Antibody recognition of a Kibdelosporangium aridum cupin

The target is a cupin from Kibdelosporangium aridum: MIVVENARMAETPNAVLASLATPSLGSKDLSTWRVSMQEGAQGPVHAIDREQVWVTLAGTVEFIADGSAKLVRTGQAAILPAGEVRQVRVVDGPVEALVCMSVGGFASVPGSDARHPLPWAE

The starting antibody Fv, numbered sequentially along each chain, is: VH: QVQLVQSGGGVVQPRRSLRLSCAASGFTFSNTLMHWVRQAPGKGLEWVAVIRNNGGNKYYADSVKGRFTVSRDNSKNTLYLQMNSLRAEDTSVYYCARDPDPNDIKTPFGWLLGTWGQGTLVTVSS VL: QPVLTQPPSASGSPGQRVTISCSGSSSSIGKWDRNWYQQLPGTAPKLLIYSNSERPSGVPDRFSGSKSGTSASLAISGLQSEDEAVYYCAAWDIRDSPSIVFGGGTKLTVL

This is the structural model for those sequences.
């Protein structure tokens, strides 16, 4: 059993990410991190090649995918399918959330063949 | 068109202070991260600092941590770098740079220096 | 401190193709996307390539980027005299505290 004593921090234009249990911190099969987003924040339109679970711990976000939008309120979880293009935005901030996925995921954006690692997930 | 116009450079004695300014236009300043990068004469580029779009989180290179403070005034579309306890090795051209909104380019994450100011020289000499 | 390694210089004749390498450790900064900046003499740097291979608007298609594993490469085809510049690779590093790390720069001479 490993207790991760200190989160490894990352910052994107739209969020602060704290790595919790990831391969570089000692996990084997799962990557987990905490996301903090401020009122008015809106993430990029992208897809991930792994399923992600998003659990909202404070505030409310909206996920926009496939022409529809759904709220994920405090205490709720969203299942984000692998390959689905989506965008998250804060509806009632600040937001805190826990995100989990299997190790080895890559992101992509519409109109590009590039695959991007998620540094906070490794 | 996106522009970053810098001011505030000059010659200063060691252990003194100087404040650099970077005035932005042609984009929504409050939606972007902003960076400082420096280049000592005849040398390569060194990243110095970044500040979040709302002025909250700030990060610094180890070489300037505790001595430099990045700040911004979104009502004036202006980025600042307060440089205290200056040393001879701080002599550089200082650039401000805009980190573009990832939704405007083909990358979902990461820091990127999309637009640069013209640079301002800071010379620390006794 | 993470390091991105570039050759200090490169050269080519007009019309030729030159490449500039950029490598980092496989267990650290070498994993992350590579960006490239061009600094013409006496000017500020400008973004040349991002996300390993994407060109911003206004950058000619004779500039191309690639990455395989931890090694990235900038290629310039149809070399022109105005391509004489210093080229820096860079990566976003998030290990302990987030930062941008630059390579040492490659001075390209057009012969």
């Amino acid at each position: 059993m490993i207790v991760v004593e200190n989160a490894r921090m990352a910052e994107t234009p739209n969020a602060v990410l704290a790595s919790l249990a990831t391969p570089s911190l000692g996990s084997k099969d799962l990557s987990t991190w905490r996301v903090s987003m401020q009122e008015g924040a809106q993430g990029p339109v992208h897809a991930i090649d792994r399923e992600q679970v998003w659990v909202t711990l404070a505030g409310t976000v909206e996920f926009i995918a496939d022409g529809s939008a759904k709220l994920v309120r405090t205490g709720q979880a969203a299942i984000l399918p692998a390959g689905e293009v989506r965008q998250v935005r804060v509806v009632d901030g600040p937001v805190e959330a826990l995100v989990c996925m299997s190790v080895g995921g890559f992101a992509s954006v519409p109109g590009s063949d590039a695959r991007h690692p998620l540094p906070w997930a490794e | 068109q996106v522009q970053l116009v810098q001011s505030g450079g000059g010659v200063v004695q060691p252990r003194r202070s100087l404040r650099l300014s970077c005035a932005a236009s042609g984009f929504t300043f409050s939606n972007t991260l902003m960076h400082w990068v420096r280049q000592a004469p005849g040398k390569g580029l060194e990243w110095v600092a970044v500040i979040r779009n709302n002025g909250g989180n700030k990060y610094y290179a180890d070489s300037v941590k505790g001595r430099f403070t990045v700040s911004r005034d979104n009502s004036k579309n202006t980025l600042y770098l307060q440089m205290n306890s200056l040393r001879a090795e701080d002599t550089s051209v200082y650039y401000c740079a805009r980190d573009p909104d990832p939704n405007d380019i083909k990358t979902p994450f990461g820091w990127l220096l999309g637009t640069w100011g013209q640079g301002t020289l800071v010379t620390v000499s006794s | 401190q993470p390091v991105l390694t570039q050759p200090p210089s490169a050269s080519g004749s007009p019309g030729q193709r030159v490449t500039i390498s950029c490598s980092g450790s496989s267990s650290s900064i070498g994993k992350w996307d590579r960006n490239w900046y061009q600094q013409l003499p006496g000017t500020a740097p400008k973004l040349l390539i991002y996300s390993n291979s994407e060109r911003p608007s206004g950058v000619p298609d004779r500039f191309s980027g690639s990455k395989s594993g931890t090694s990235a490469s900038l290629a310039i085809s149809g070399l022109q005299s105005e391509d004489e510049a210093v080229y820096y690779c860079a990566a976003w590093d998030i290990r302990d505290s987030p930062s941008i790390v630059f390579g040492g720069g490659t001075k390209l001479t057009v012969l």

All structures and binding outcomes here are computed predictions, not measurements.

Trial 1 makes heavy-chain N103->D and light-chain W32->Q/D96->R. The variant's predicted grip on the target loosens sharply. Heavy-chain N103, in CDR-H3, hydrogen-bonds to the backbone of target G43 and V45. Light-chain W32 lies against target P117, P119 and E122, while light-chain D96 has no steady partner. The variant has no reliable modelled pose, perhaps because aspartate cannot donate hydrogen bonds as asparagine does.

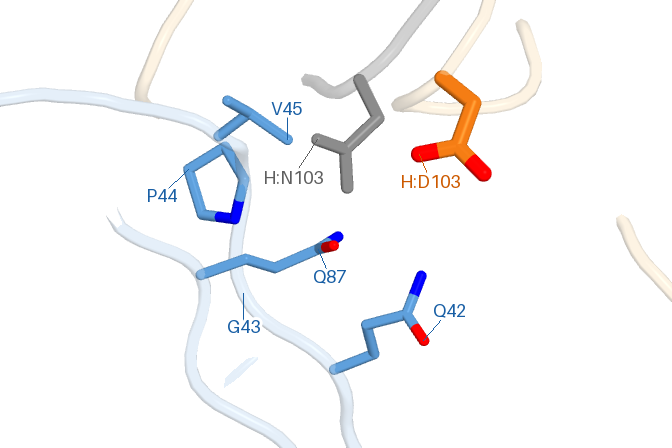
Heavy-chain N103->D near target G43, P44 and V45, with the old side chain gray, the new one orange and target residues blue. Here and below, any dashes link polar atoms that lie close in one sampled model; some don't hold up in repeat predictions, and the text doesn't count them.

Trial 2 combines heavy-chain Y59->S/N103->F with light-chain I94->F, a change predicted to reduce affinity greatly. Originally, heavy-chain Y59 hydrogen-bonds to target E11, and light-chain I94 touches target A10 and P119. No dependable complex emerges. Serine may fall short of the glutamate, and phenylalanine cannot replace the asparagine's hydrogen bonds.

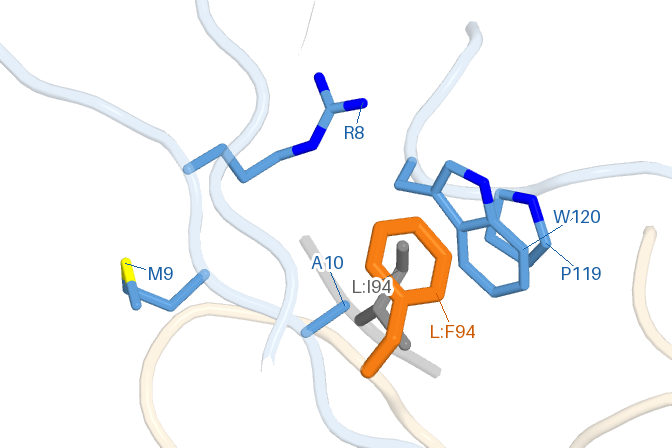
Light-chain I94->F near target A10, P119 and W120.

With heavy-chain T107->S/P108->I/F109->G in trial 3, the binder is predicted to rank alongside the running best, and the mutations are dropped. The serine, like the threonine, only grazes the target. The isoleucine keeps target H116 but trades P44 and V109 for A107, while the glycine gives up the ring's packing against target A107, L118 and W120. The isoleucine may partly compensate for the missing ring.

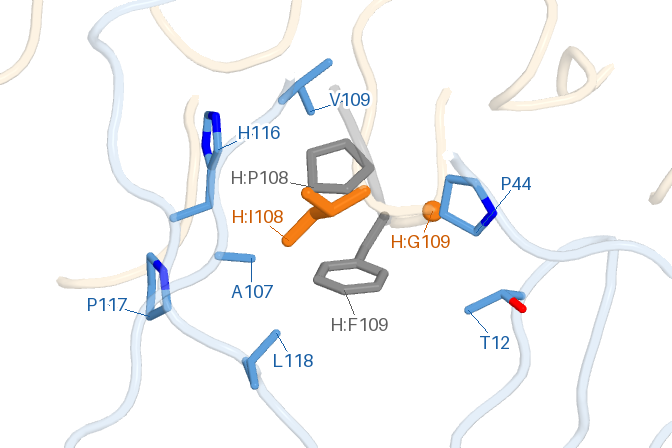
Heavy-chain P108->I/F109->G near target A107, H116 and L118.

With heavy-chain K106->F/P108->E/F109->V installed in trial 4, the design is expected to prove a far inferior binder. Heavy-chain K106 had hydrogen-bonded to the backbone of target G111, but the variant cannot be placed with confidence. One plausible cost is burying a glutamate where proline met the nonpolar target residues P44 and V109.

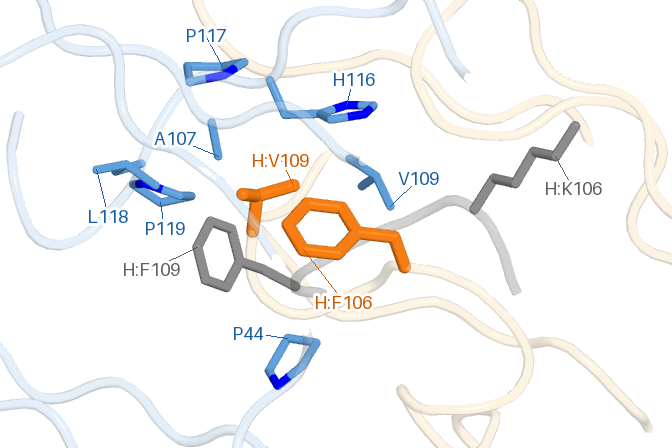
Heavy-chain K106->F/F109->V near target V109, H116 and L118.

Trial 5 pairs heavy-chain N54->V with light-chain I94->F. The predicted grip neither tightens nor loosens appreciably, so the starting design stays. The valine rests against target Q38, which asparagine only brushed. The phenylalanine keeps target P119 but not A10, and light-chain W92 loses its packing against target P119 and W120. Gains and losses may cancel.

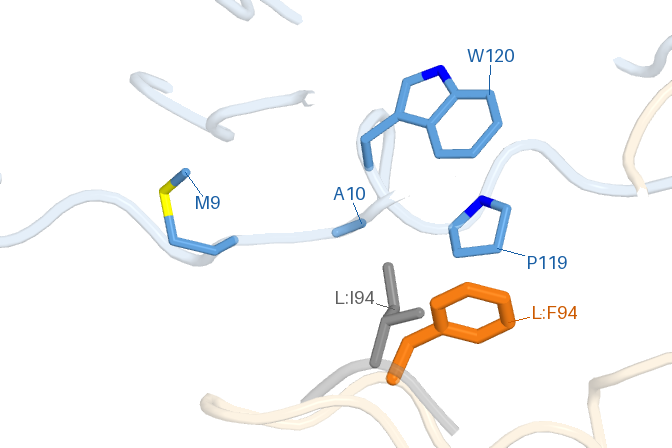
Light-chain I94->F near target M9, A10 and P119.

Trial 6 makes heavy-chain P102->K/N103->D and light-chain E54->H, computed to be a strongly affinity-reducing change. Heavy-chain P102 had packed against target P13, and light-chain E54 had hydrogen-bonded to target S112. The variant's placement is uncertain, and with the asparagine also replaced, any of three contact sites could be responsible.

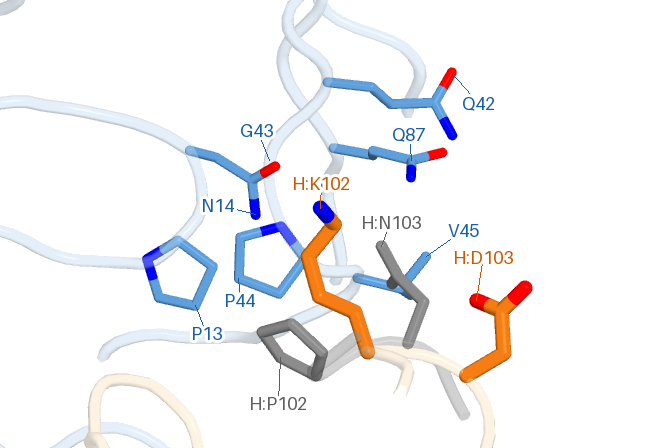
Heavy-chain P102->K/N103->D, laid onto the earlier design's pose, near target P13, G43 and V45.

With heavy-chain N103->D and light-chain I94->V in trial 7, the binder is predicted to rank far below the running best. Again no trustworthy pose appears. Valine is just one carbon smaller than isoleucine, so suspicion falls on the aspartate, whose charge may suit the target's G43 to V45 backbone poorly, though neither mutation is tested alone.

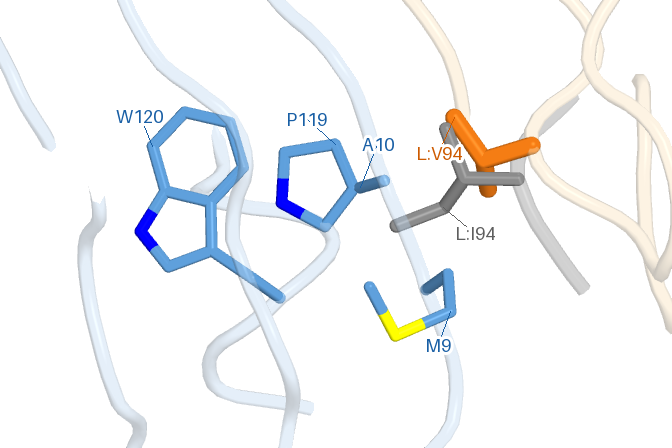
Light-chain I94->V near target A10, P119 and W120.

With heavy-chain R52->L and light-chain W32->M installed in trial 8, the design is expected to prove much inferior. Heavy-chain R52, in CDR-H2, forms a salt bridge with target E11 and hydrogen bonds to the backbone of target T12, P13 and A15. A leucine side chain can do neither, which may explain why no convincing complex is found.

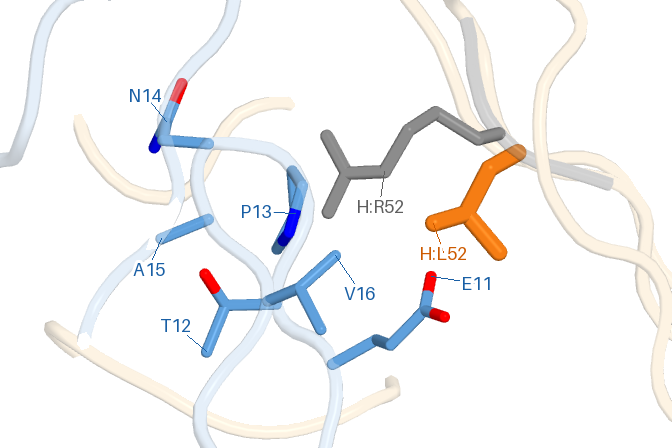
Heavy-chain R52->L near target E11, T12, P13 and A15.

Trial 9 joins heavy-chain T107->S to light-chain W32->Q/I94->F. The predicted grip tightens greatly, and this variant becomes the running best. The serine has no steady contact, the glutamine only skims the tryptophan's former partners, and the phenylalanine lies against target P119. Heavy-chain F109 gains packing against target H116. Smaller side chains may let the loops settle better, but the contacts do not explain so large a gain or single out one mutation.

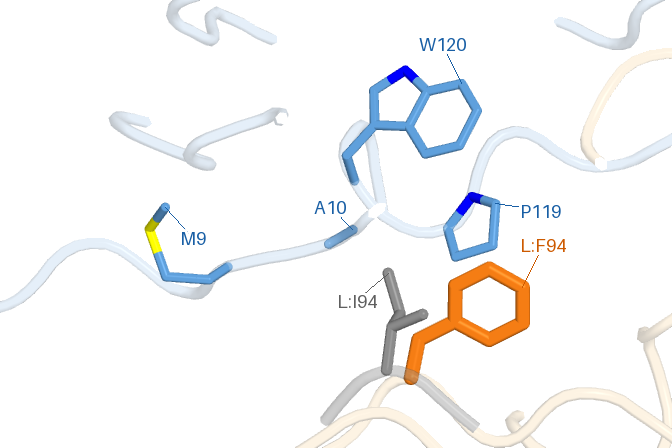
Light-chain I94->F near target M9, A10, P119 and W120.

Trial 10 adds heavy-chain L33->W/R52->L and light-chain D33->N, a change predicted to reduce affinity severely. The binder shifts on the target. Heavy-chain position 33 moves from target P13 to E122, and heavy-chain position 52 leaves target E11 for S24. Light-chain position 33 loses its hydrogen bond to target H116. Removing the arginine while adding bulk nearby probably dislodges the original fit.

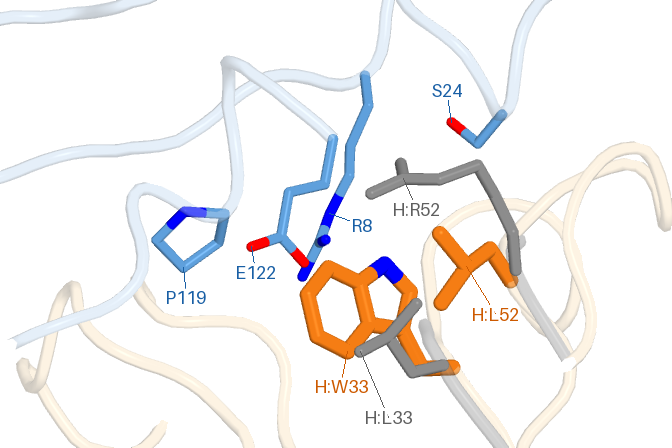
Heavy-chain L33->W/R52->L, with the old binder laid onto the new pose, near target S24 and E122.

With heavy-chain S107->N/F109->I in trial 11, the binder is predicted to rank far below the running best. The asparagine finds no steady partner. The isoleucine keeps most of the ring's neighbours, exchanging target T12 for P119, while heavy-chain K106 loses target G111 and S112. Trial 3 tolerates losing both the ring and those lysine contacts, so the contacts alone do not explain this drop.

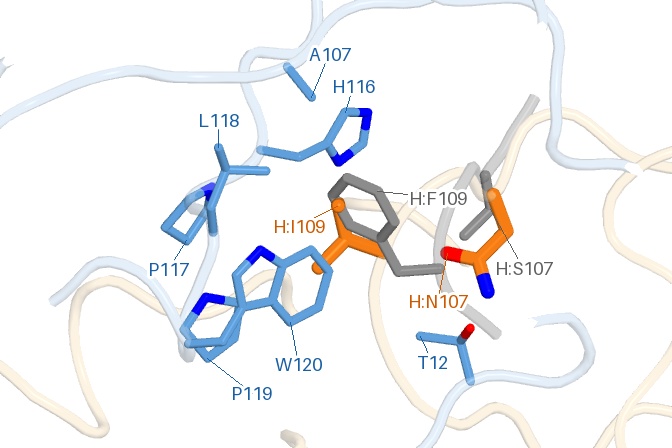
Heavy-chain S107->N/F109->I near target A107, H116, L118 and W120.

With heavy-chain N103->D and light-chain E54->Q installed in trial 12, the design is expected to prove a far poorer binder. The replaced residues had hydrogen-bonded to the target's G43 and V45 backbone and to target S112, respectively, and the variant has no reliable pose. Both mutations preserve shape, suggesting that charge or hydrogen-bonding pattern matters.

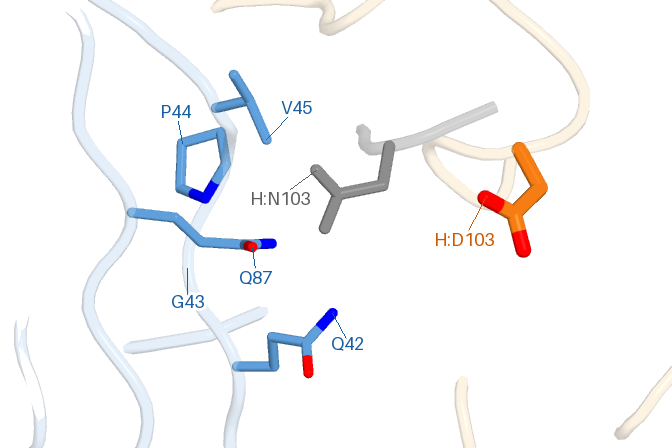
Heavy-chain N103->D, laid onto the earlier design's pose, near target G43, P44 and V45.

Trial 13 makes light-chain D33->A/S51->M. The predicted grip loosens drastically. The aspartate had hydrogen-bonded to and packed against target H116, while the serine brushed target A114 and H116. The new contacts are uncertain, but alanine cannot supply that side-chain bond, and methionine may crowd the same loop.

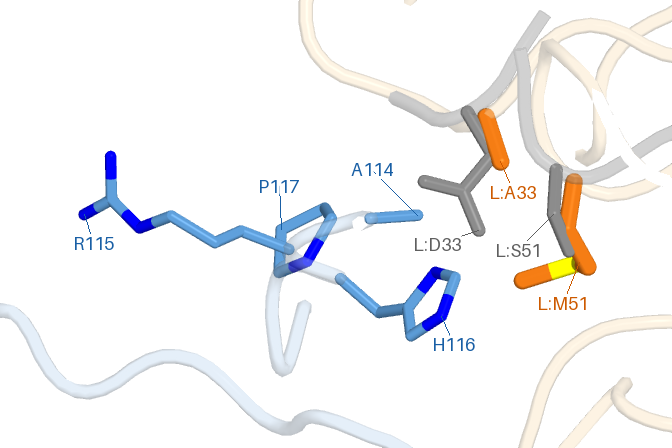
Light-chain D33->A/S51->M near target A114 and H116.

Trial 14 makes heavy-chain T32->P/N54->V, predicted to be an affinity-enhancing change, and both mutations are kept. Neither threonine nor proline steadily touches the target, and the valine loses the asparagine's faint contact with target Q38. Heavy-chain N103 regains packing against target P44. The benefit is probably indirect, perhaps through loop shape, and cannot be assigned to either mutation.

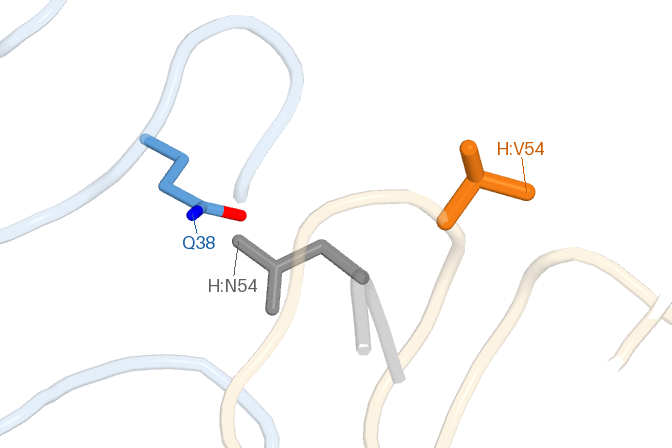
Heavy-chain N54->V with target Q38.

The best design overall carries heavy-chain T32->P/N54->V/T107->S and light-chain W32->Q/I94->F. Its interface is modelled with confidence, and it is predicted to bind far better than the start: VH: QVQLVQSGGGVVQPRRSLRLSCAASGFTFSNPLMHWVRQAPGKGLEWVAVIRNVGGNKYYADSVKGRFTVSRDNSKNTLYLQMNSLRAEDTSVYYCARDPDPNDIKSPFGWLLGTWGQGTLVTVSS VL: QPVLTQPPSASGSPGQRVTISCSGSSSSIGKQDRNWYQQLPGTAPKLLIYSNSERPSGVPDRFSGSKSGTSASLAISGLQSEDEAVYYCAAWDFRDSPSIVFGGGTKLTVL

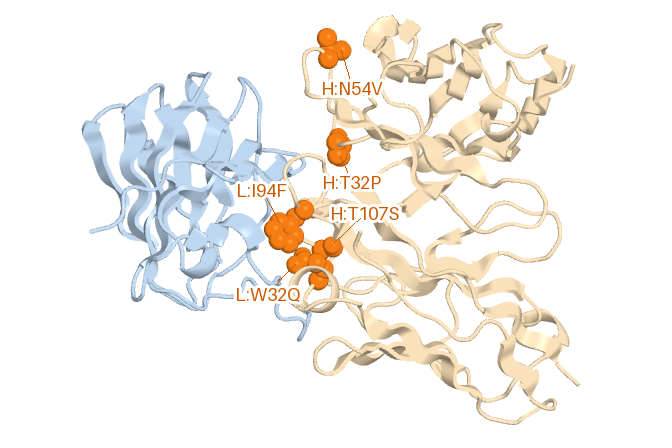
The whole final complex, with the target pale blue, the binder pale orange and side chains that differ from the start as orange spheres.

The predictions favor a binder that preserves its polar anchors. Target E11 takes a salt bridge from heavy-chain R52 and hydrogen bonds from heavy-chain N57 and Y59, with heavy-chain W111 bonding to its backbone. The target's G43 to V45 backbone appears to want the neutral amide of heavy-chain N103. Target H116 and S112 pair with the carboxylates of light-chain D33 and E54, respectively.

Around these anchors, the predictions favor nonpolar packing: heavy-chain L33 and P102 on target P13, heavy-chain P108 and F109 across target P44, A107, V109 and H116, and light-chain W92 and F94 on target P119. There is room for change at the margins, including a smaller polar residue at light-chain position 32. The mutations to avoid are those that strip an anchor or alter its charge. Every variant replacing heavy-chain R52 or N103, or light-chain D33 or E54, is predicted to bind far worse, although each also carries other mutations.